# Editing a minibinder against a DUF3052 domain-containing protein

The binder covered a mostly helical surface of its target, a DUF3052 domain-containing protein from Bacteroidota. Leucines and a phenylalanine formed a nonpolar patch there, bordered by acidic side chains and a few lysines.

Target sequence: MQETIKKFKFKDKGIVLNAPDSLEDKFVELGFETSLHKEDKSKNTLVFINNQKEYLDFLTNSLERIEDDSVLWFGYPKGTSKIKTDINRDTIRTTGEEFGITTVTAVSINETWSALRFRPIDKVGKR

Starting design, an 81-residue helical minibinder: SPPLSPEEIERARRLVRRALPLLQRLLMKPSLTPEEREARRAIRFYYQAWRAARRAGFKQPFSPEERREQRRLRRLIRRFQ

The two are predicted to dock like this:
Amino acid sequence: MQETIKKFKFKDKGIVLNAPDSLEDKFVELGFETSLHKEDKSKNTLVFINNQKEYLDFLTNSLERIEDDSVLWFGYPKGTSKIKTDINRDTIRTTGEEFGITTVTAVSINETWSALRFRPIDKVGKR
Amino acid sequence: SPPLSPEEIERARRLVRRALPLLQRLLMKPSLTPEEREARRAIRFYYQAWRAARRAGFKQPFSPEERREQRRLRRLIRRFQ
């Protein structure tokens, strides 16, 4: 887990949201918080999403609590996992673009989860 | 140009808060009608303008085009209420 966390390139202690219970305990042991602060925007954020509804719920209700162009990752189920889902790498990218953010890189969390890093579209080159 | 007043900022934020649930509903649909596609485009345009304004600290007034799109979006949201 510590080696995987280095791949996120968080600049400080992070916030992990909606993690599976087993993973949440590991993140908490490593100093991660599990909820957004009302007073400050989050600068280092990993959000686990199981499906389109969870993803859209975050984008509509919580994205404003994320500092602009900060370290933002979405964790999602790998296609080989047991988790039934209506999202994948491609739909996560295209849905995020409706909210002005797009993918820049990917990492593997474990056998079940991958993560995609997002930035504002206007901070990313054309493709 | 003078910065946006607190009242203008709050009105713009309220419009975002009304628009995003509609966008979420539209994005969950397998296909959209022409009216629904128009609503999605209007929301996307306004939301991008809102994010740009917030990034700039609300120091610039909305352009005439942006204000026209705010009015259009308010009408669209009412039709989908």

All structures and binding outcomes here were computed, not measured. Each step edited the working design, the best binder up to that point, and was compared with it. Residues belong to the binder unless marked as the target's.

## Step 1: R40N+R51N

Both arginines sat in helix 2, where R40 grazed target E98 and R51 formed a salt bridge with target D68. Swapping in R40N+R51N left a weaker predicted binder, and the edits were dropped. N40 had no lasting contact, and N51 only brushed target F99. Short, neutral side chains probably served this acidic border less well, though the cost could not be assigned to either edit.

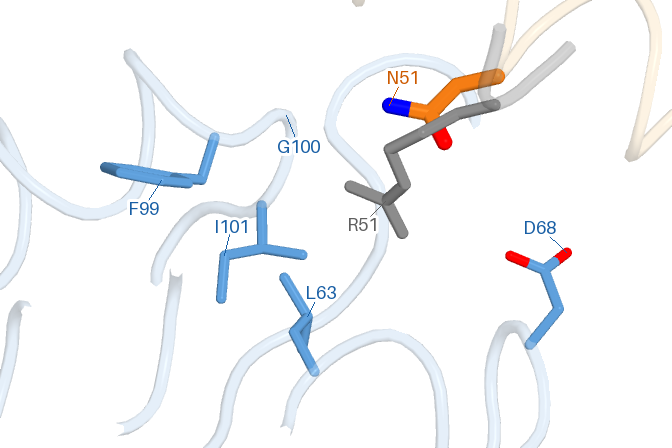
R51N near target L63, D68 and F99, with the old side chain in gray, the new one in orange and target residues in blue. Here and below, any dashes link polar atoms that lie close in one sampled model; the description keeps to bonds found in a majority of the models.

## Step 2: L27N

L27, in helix 1, rested against target L56, E98 and F99. When L27N was applied, predicted binding went down sharply, so leucine stayed. The variant could not be placed reliably on the target. Asparagine is close to leucine in size but polar, and burying its amide in a nonpolar patch was probably costly.

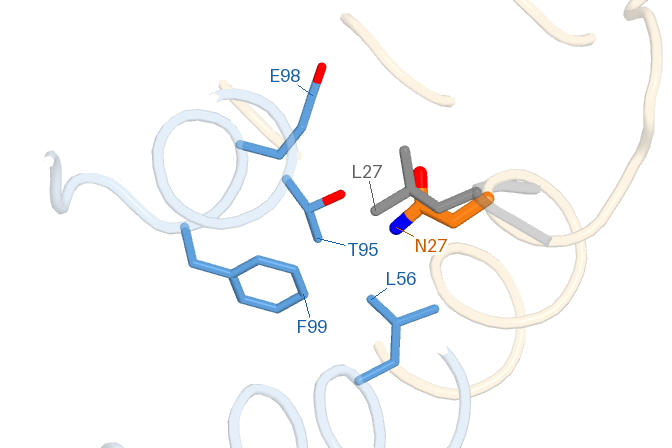
L27N, laid onto the earlier design's pose, with target L56, T95, E98 and F99.

## Step 3: M28L+K59R+P61D

M28 in helix 1 lay against target Q52 and L56, while loop residues K59 and P61 had no regular partner on the target. When we introduced M28L+K59R+P61D, predicted binding held about steady, and the edits were not kept. L28 retained target L56 but lost target Q52, and the loop stayed clear. Leucine apparently supplied a similar nonpolar surface to methionine.

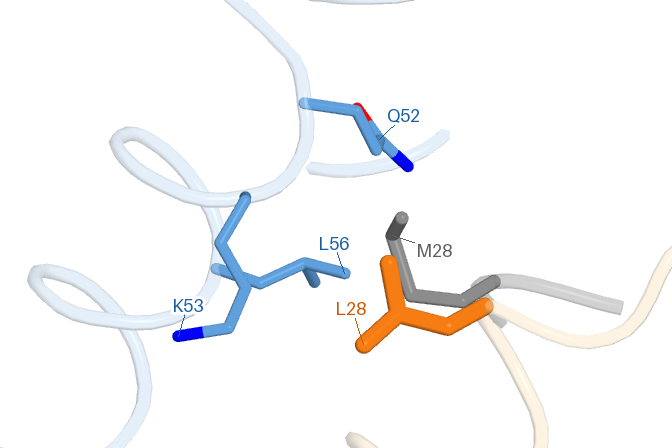
M28L beside target Q52, K53 and L56.

## Step 4: Q24R+Q48L+R55P

Q24 in helix 1 leaned on target L56 and T60 and hydrogen-bonded to target D57 and T60. In helix 2, Q48 skimmed target E97 and G100, and R55 formed salt bridges with target D68 and D122. The computed call on Q24R+Q48L+R55P was no real difference, so the working design stood.

R24 kept target L56 and paired with target D57, but sat near the like charge of target K53. L48 settled on target F99 while L20 lost it, and P55 only grazed target D68. Gains and losses may have cancelled.

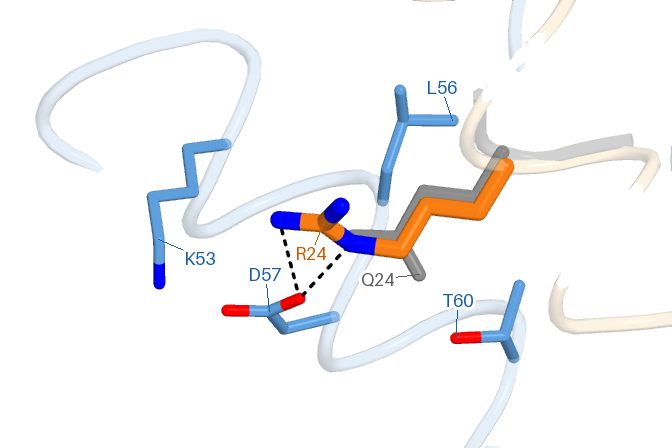
Q24R among target K53, L56, D57 and T60.

## Step 5: A19G+R40V+R79E

A19 in helix 1 and R79 in helix 3 had no consistent target contact, and R40 lightly touched target E98. Taken as a whole, the variant was predicted to bind less tightly than the working design and was set aside. No dependable pose emerged, so contacts could not explain the result. Glycine and valine both favor helices less than the residues they replaced, which may have contributed.

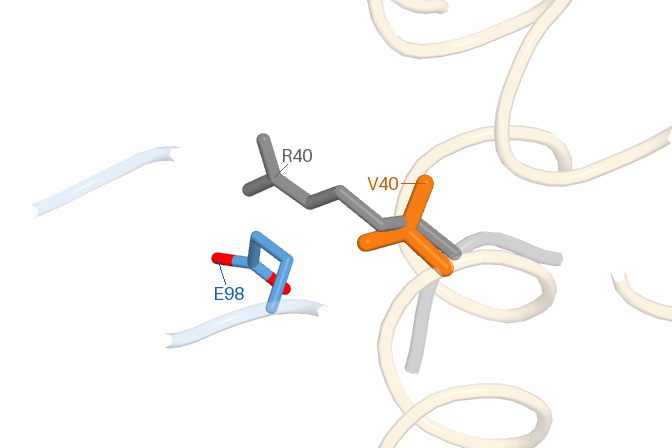
R40V near target E98.

## Step 6: L27E+R44K+R51K

L27 sat on the nonpolar patch, while helix 2 residues R44 and R51 formed salt bridges with target E98 and D68, respectively. Swapping in these edits left a far weaker predicted binder, which was discarded. Its placement was uncertain. The lysines preserved charge, whereas E27 would have put an acid beside target E98 and F99. That made L27E the likeliest cause, though it was not isolated.

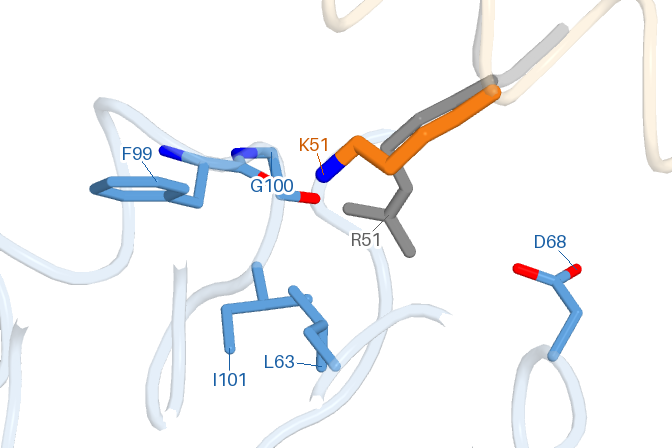
R51K, laid onto the earlier design's pose, with target L63, D68 and F99.

## Step 7: R44P+R55P

R44 paired with target E98, and R55 with target D68 and D122. With R44P+R55P applied, predicted binding went down, and both arginines stayed. P44 still lay against target E98 and P55 brushed target D68, but their salt bridges were gone. Proline may also have distorted helix 2. R55P had been tolerated among other edits in step 4, which pointed tentatively to R44P.

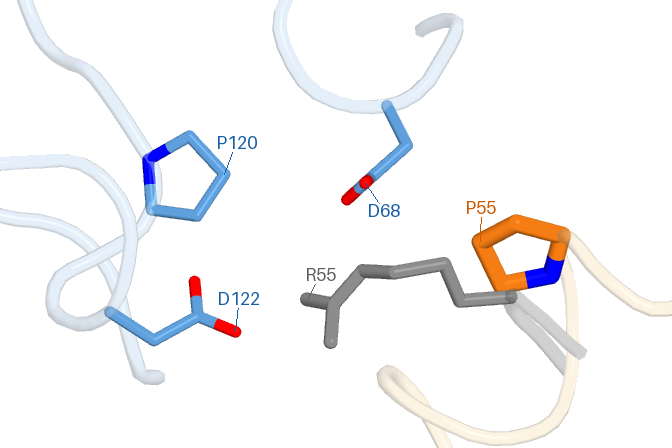
R55P near target D68, P120 and D122.

## Step 8: R51S+R54Y

R51 paired with target D68, while R54, a turn further along helix 2, sat near the positive charge of target K41. On introducing R51S+R54Y, we saw looser predicted binding and kept neither edit. Y54 hydrogen-bonded to target K41, but S51 had no lasting contact. Losing the reach of R51 may have outweighed any relief of repulsion at position 54.

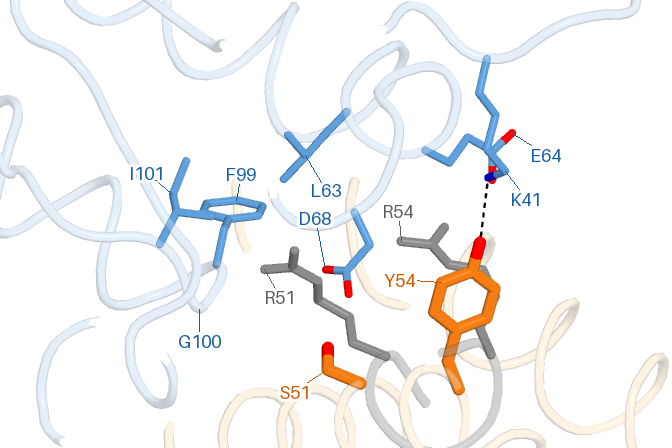
R51S+R54Y with target K41, E64, D68 and F99.

## Step 9: M28L

M28, which touched target Q52 and L56, was now edited alone. The computed call on M28L was essentially no difference, and methionine remained. As in step 3, L28 kept only target L56, suggesting that the contact with target Q52 added little.

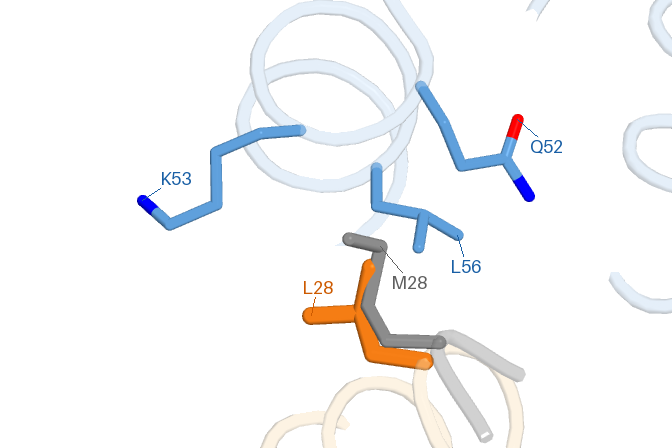
M28L with target Q52, K53 and L56.

## Step 10: L27H+R55H

L27 lay against target L56, E98 and F99, and R55 bridged target D68 and D122. Taken together, L27H+R55H gave a variant expected to bind far less tightly than the working design, and it was dropped. There was no trustworthy pose to inspect. Histidine's polar ring probably suited the patch poorly, and at position 55 a mostly neutral histidine would have been a weak partner for acids.

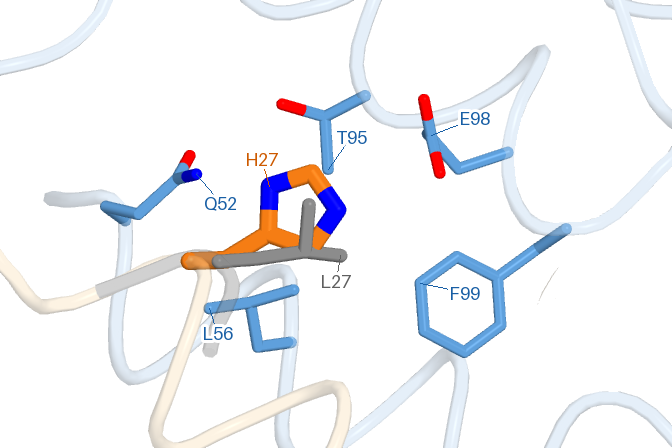
L27H among target Q52, L56, E98 and F99.

## Step 11: L27Q+R55S

These edits again replaced the leucine on the nonpolar patch and the arginine paired with target D68 and D122. Swapping in L27Q+R55S left a much weaker predicted binder, also discarded. The complex could not be modelled with confidence. Glutamine reaches further than the asparagine of step 2 but carries the same amide, so polarity again seemed a likely problem, possibly compounded by the charge lost at position 55.

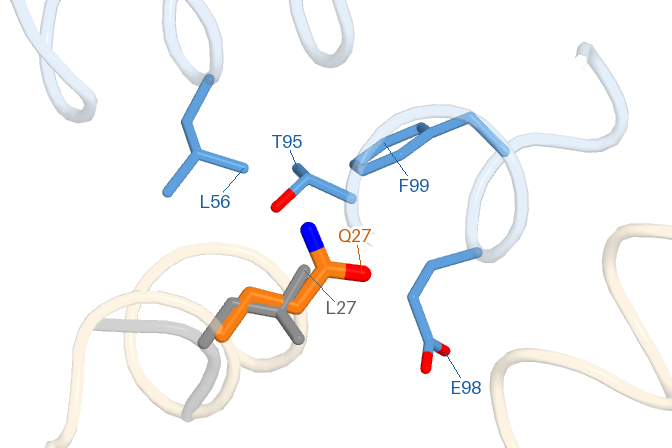
L27Q, laid onto the earlier design's pose, with target L56, T95, E98 and F99.

## Step 12: L20T+R40E+R54W

L20 in helix 1 rested on target F99, R40 grazed target E98, and R54 lay near target K41. When L20T+R40E+R54W was applied, predicted binding fell steeply, and the working design stood. No reliable pose was found. Threonine may have covered target F99 poorly, E40 may have repelled target E98, or tryptophan may have been too bulky. The step could not separate these possibilities.

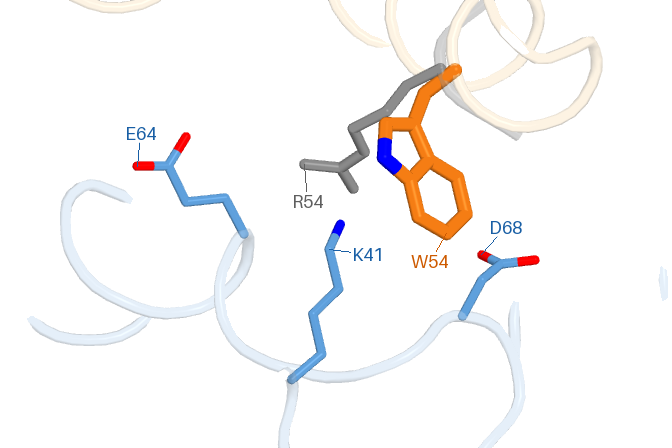
R54W, laid onto the earlier design's pose, with target K41, E64 and D68.

## Step 13: Q24A

Q24 touched target L56 and T60, with hydrogen bonds to target D57 and T60. When we introduced Q24A, we saw tighter predicted binding, and this variant became the working design.

A24 kept the contact with target L56 and gave up the hydrogen bonds. Such bonds often gain little, because the same groups can bond to water, and alanine favors a helix and has no flexible chain to immobilize. A compact side chain probably fitted more easily here, although a long arginine had been tolerated among the edits of step 4.

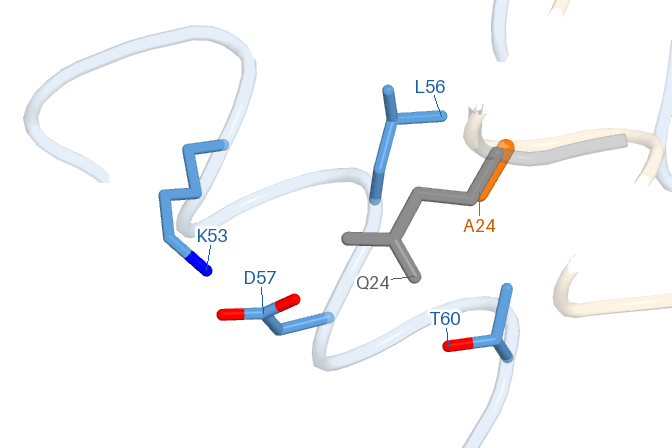
Q24A beside target K53, L56, D57 and T60.

## Step 14: I43A+Y47N+A52R

All three positions lay in helix 2. Y47 rested against target F99, while I43 and A52 made no sustained target contact. The computed call on I43A+Y47N+A52R was better, and all three were carried forward with Q24A.

N47 hydrogen-bonded to the backbone of target F99, while A43 and R52 stayed off the target. In helix 1, P21 gained contact with target T60, and L23 with target E98. Smaller side chains at positions 43 and 47 may have let the binder settle closer, but no single edit could be credited.

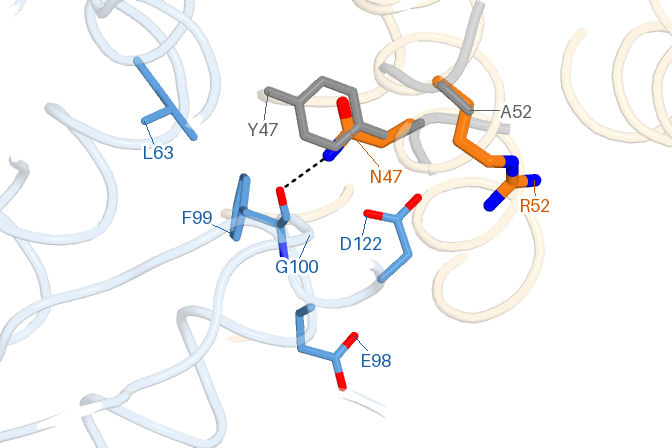
Y47N+A52R with target L63, E98, F99, G100 and D122.

## Step 15: R17K+R37E

In the working design, R17 of helix 1 formed a salt bridge with target E64, and R37 of helix 2 had no regular target partner. Taken as a pair, R17K+R37E gave a variant predicted to bind more tightly, and it became the working design. Neither K17 nor E37 held a target contact, and R51 lost its salt bridge with target D68 as well. The contacts did not explain the gain.

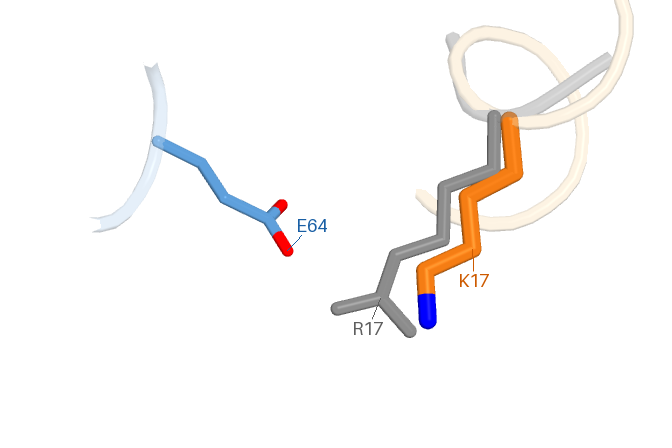
R17K near target E64.

## Step 16: L20Q+L27Y

L20 now lay against target T60 and F99, and L27 still met target L56, E98 and F99. Swapping in L20Q+L27Y left a far weaker predicted binder, so both leucines stayed. The variant had no convincing placement. A polar amide and a bulky, hydroxyl-tipped ring probably disrupted the nonpolar fit around target F99, in unknown shares.

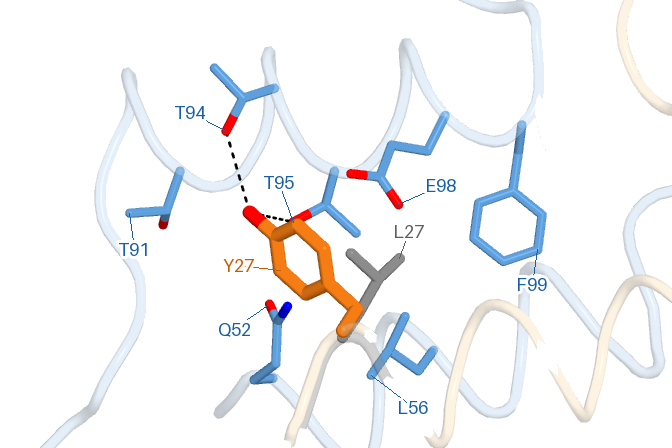
L27Y among target L56, T95, E98 and F99.

## Step 17: R40N+R51V

R40 by now formed a salt bridge with target E98, while R51 lightly touched target L63, D68, F99, G100, I101 and P120. With R40N+R51V applied, predicted binding went far down, and the edits were rejected.

N40 lost hold of the target, and V51 only skimmed target F99. P21 left target T60 and N47 lost its backbone hydrogen bond, while R55 shifted away from target K123 and onto target P120. These distant changes suggested that the two arginines together had helped seat the whole binder.

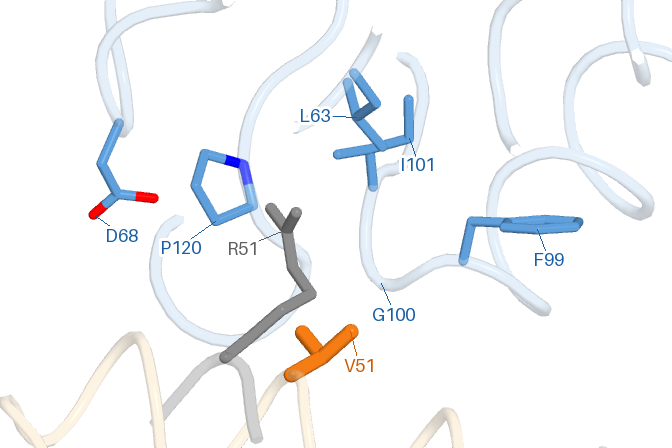
R51V with target L63, D68, F99 and P120.

## The final design

The best design carried R17K+Q24A+R37E+I43A+Y47N+A52R, from steps 13, 14 and 15. It was predicted to bind far better than the starting design, and its interface was modelled with confidence.

Final sequence: SPPLSPEEIERARRLVKRALPLLARLLMKPSLTPEEEEARRAARFYNQAWRRARRAGFKQPFSPEERREQRRLRRLIRRFQ

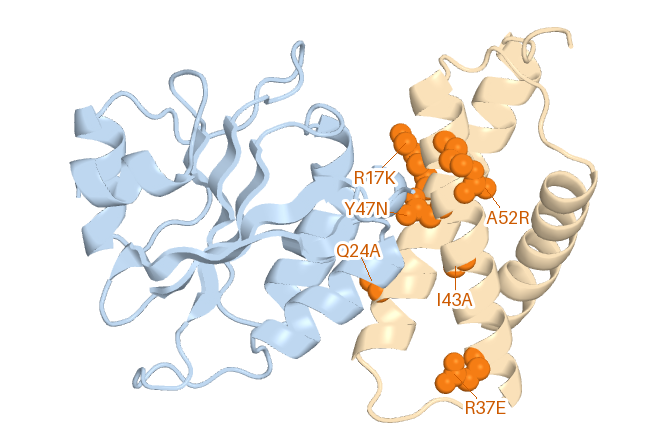
The whole final complex, with the target in pale blue, the binder in pale orange and side chains that differ from the start as orange spheres.

## What this target wanted from a binder

The predictions favored a nonpolar face on helix 1, with L20, L23 and L27 gathered around target F99. Leucine at position 27 had the clearest support, since every variant with asparagine, glutamate, histidine, glutamine or tyrosine there fared far worse, though only asparagine was tested alone. Beside target L56, alanine was preferred to glutamine at position 24, and methionine and leucine served about equally at position 28.

On helix 2, the predictions favored arginines along the acidic border, with R40 and R44 at target E98 and R51 near target D68, even without a salt bridge. That evidence came from combined edits, as did the support for N47 at the backbone of target F99. R55 paired with target D68 and D122 but was replaceable in one combination.

The changes to avoid, by these predictions, were polar replacements for L27 and probably L20, paired prolines in helix 2, and combinations that shortened R40, R44 or R51.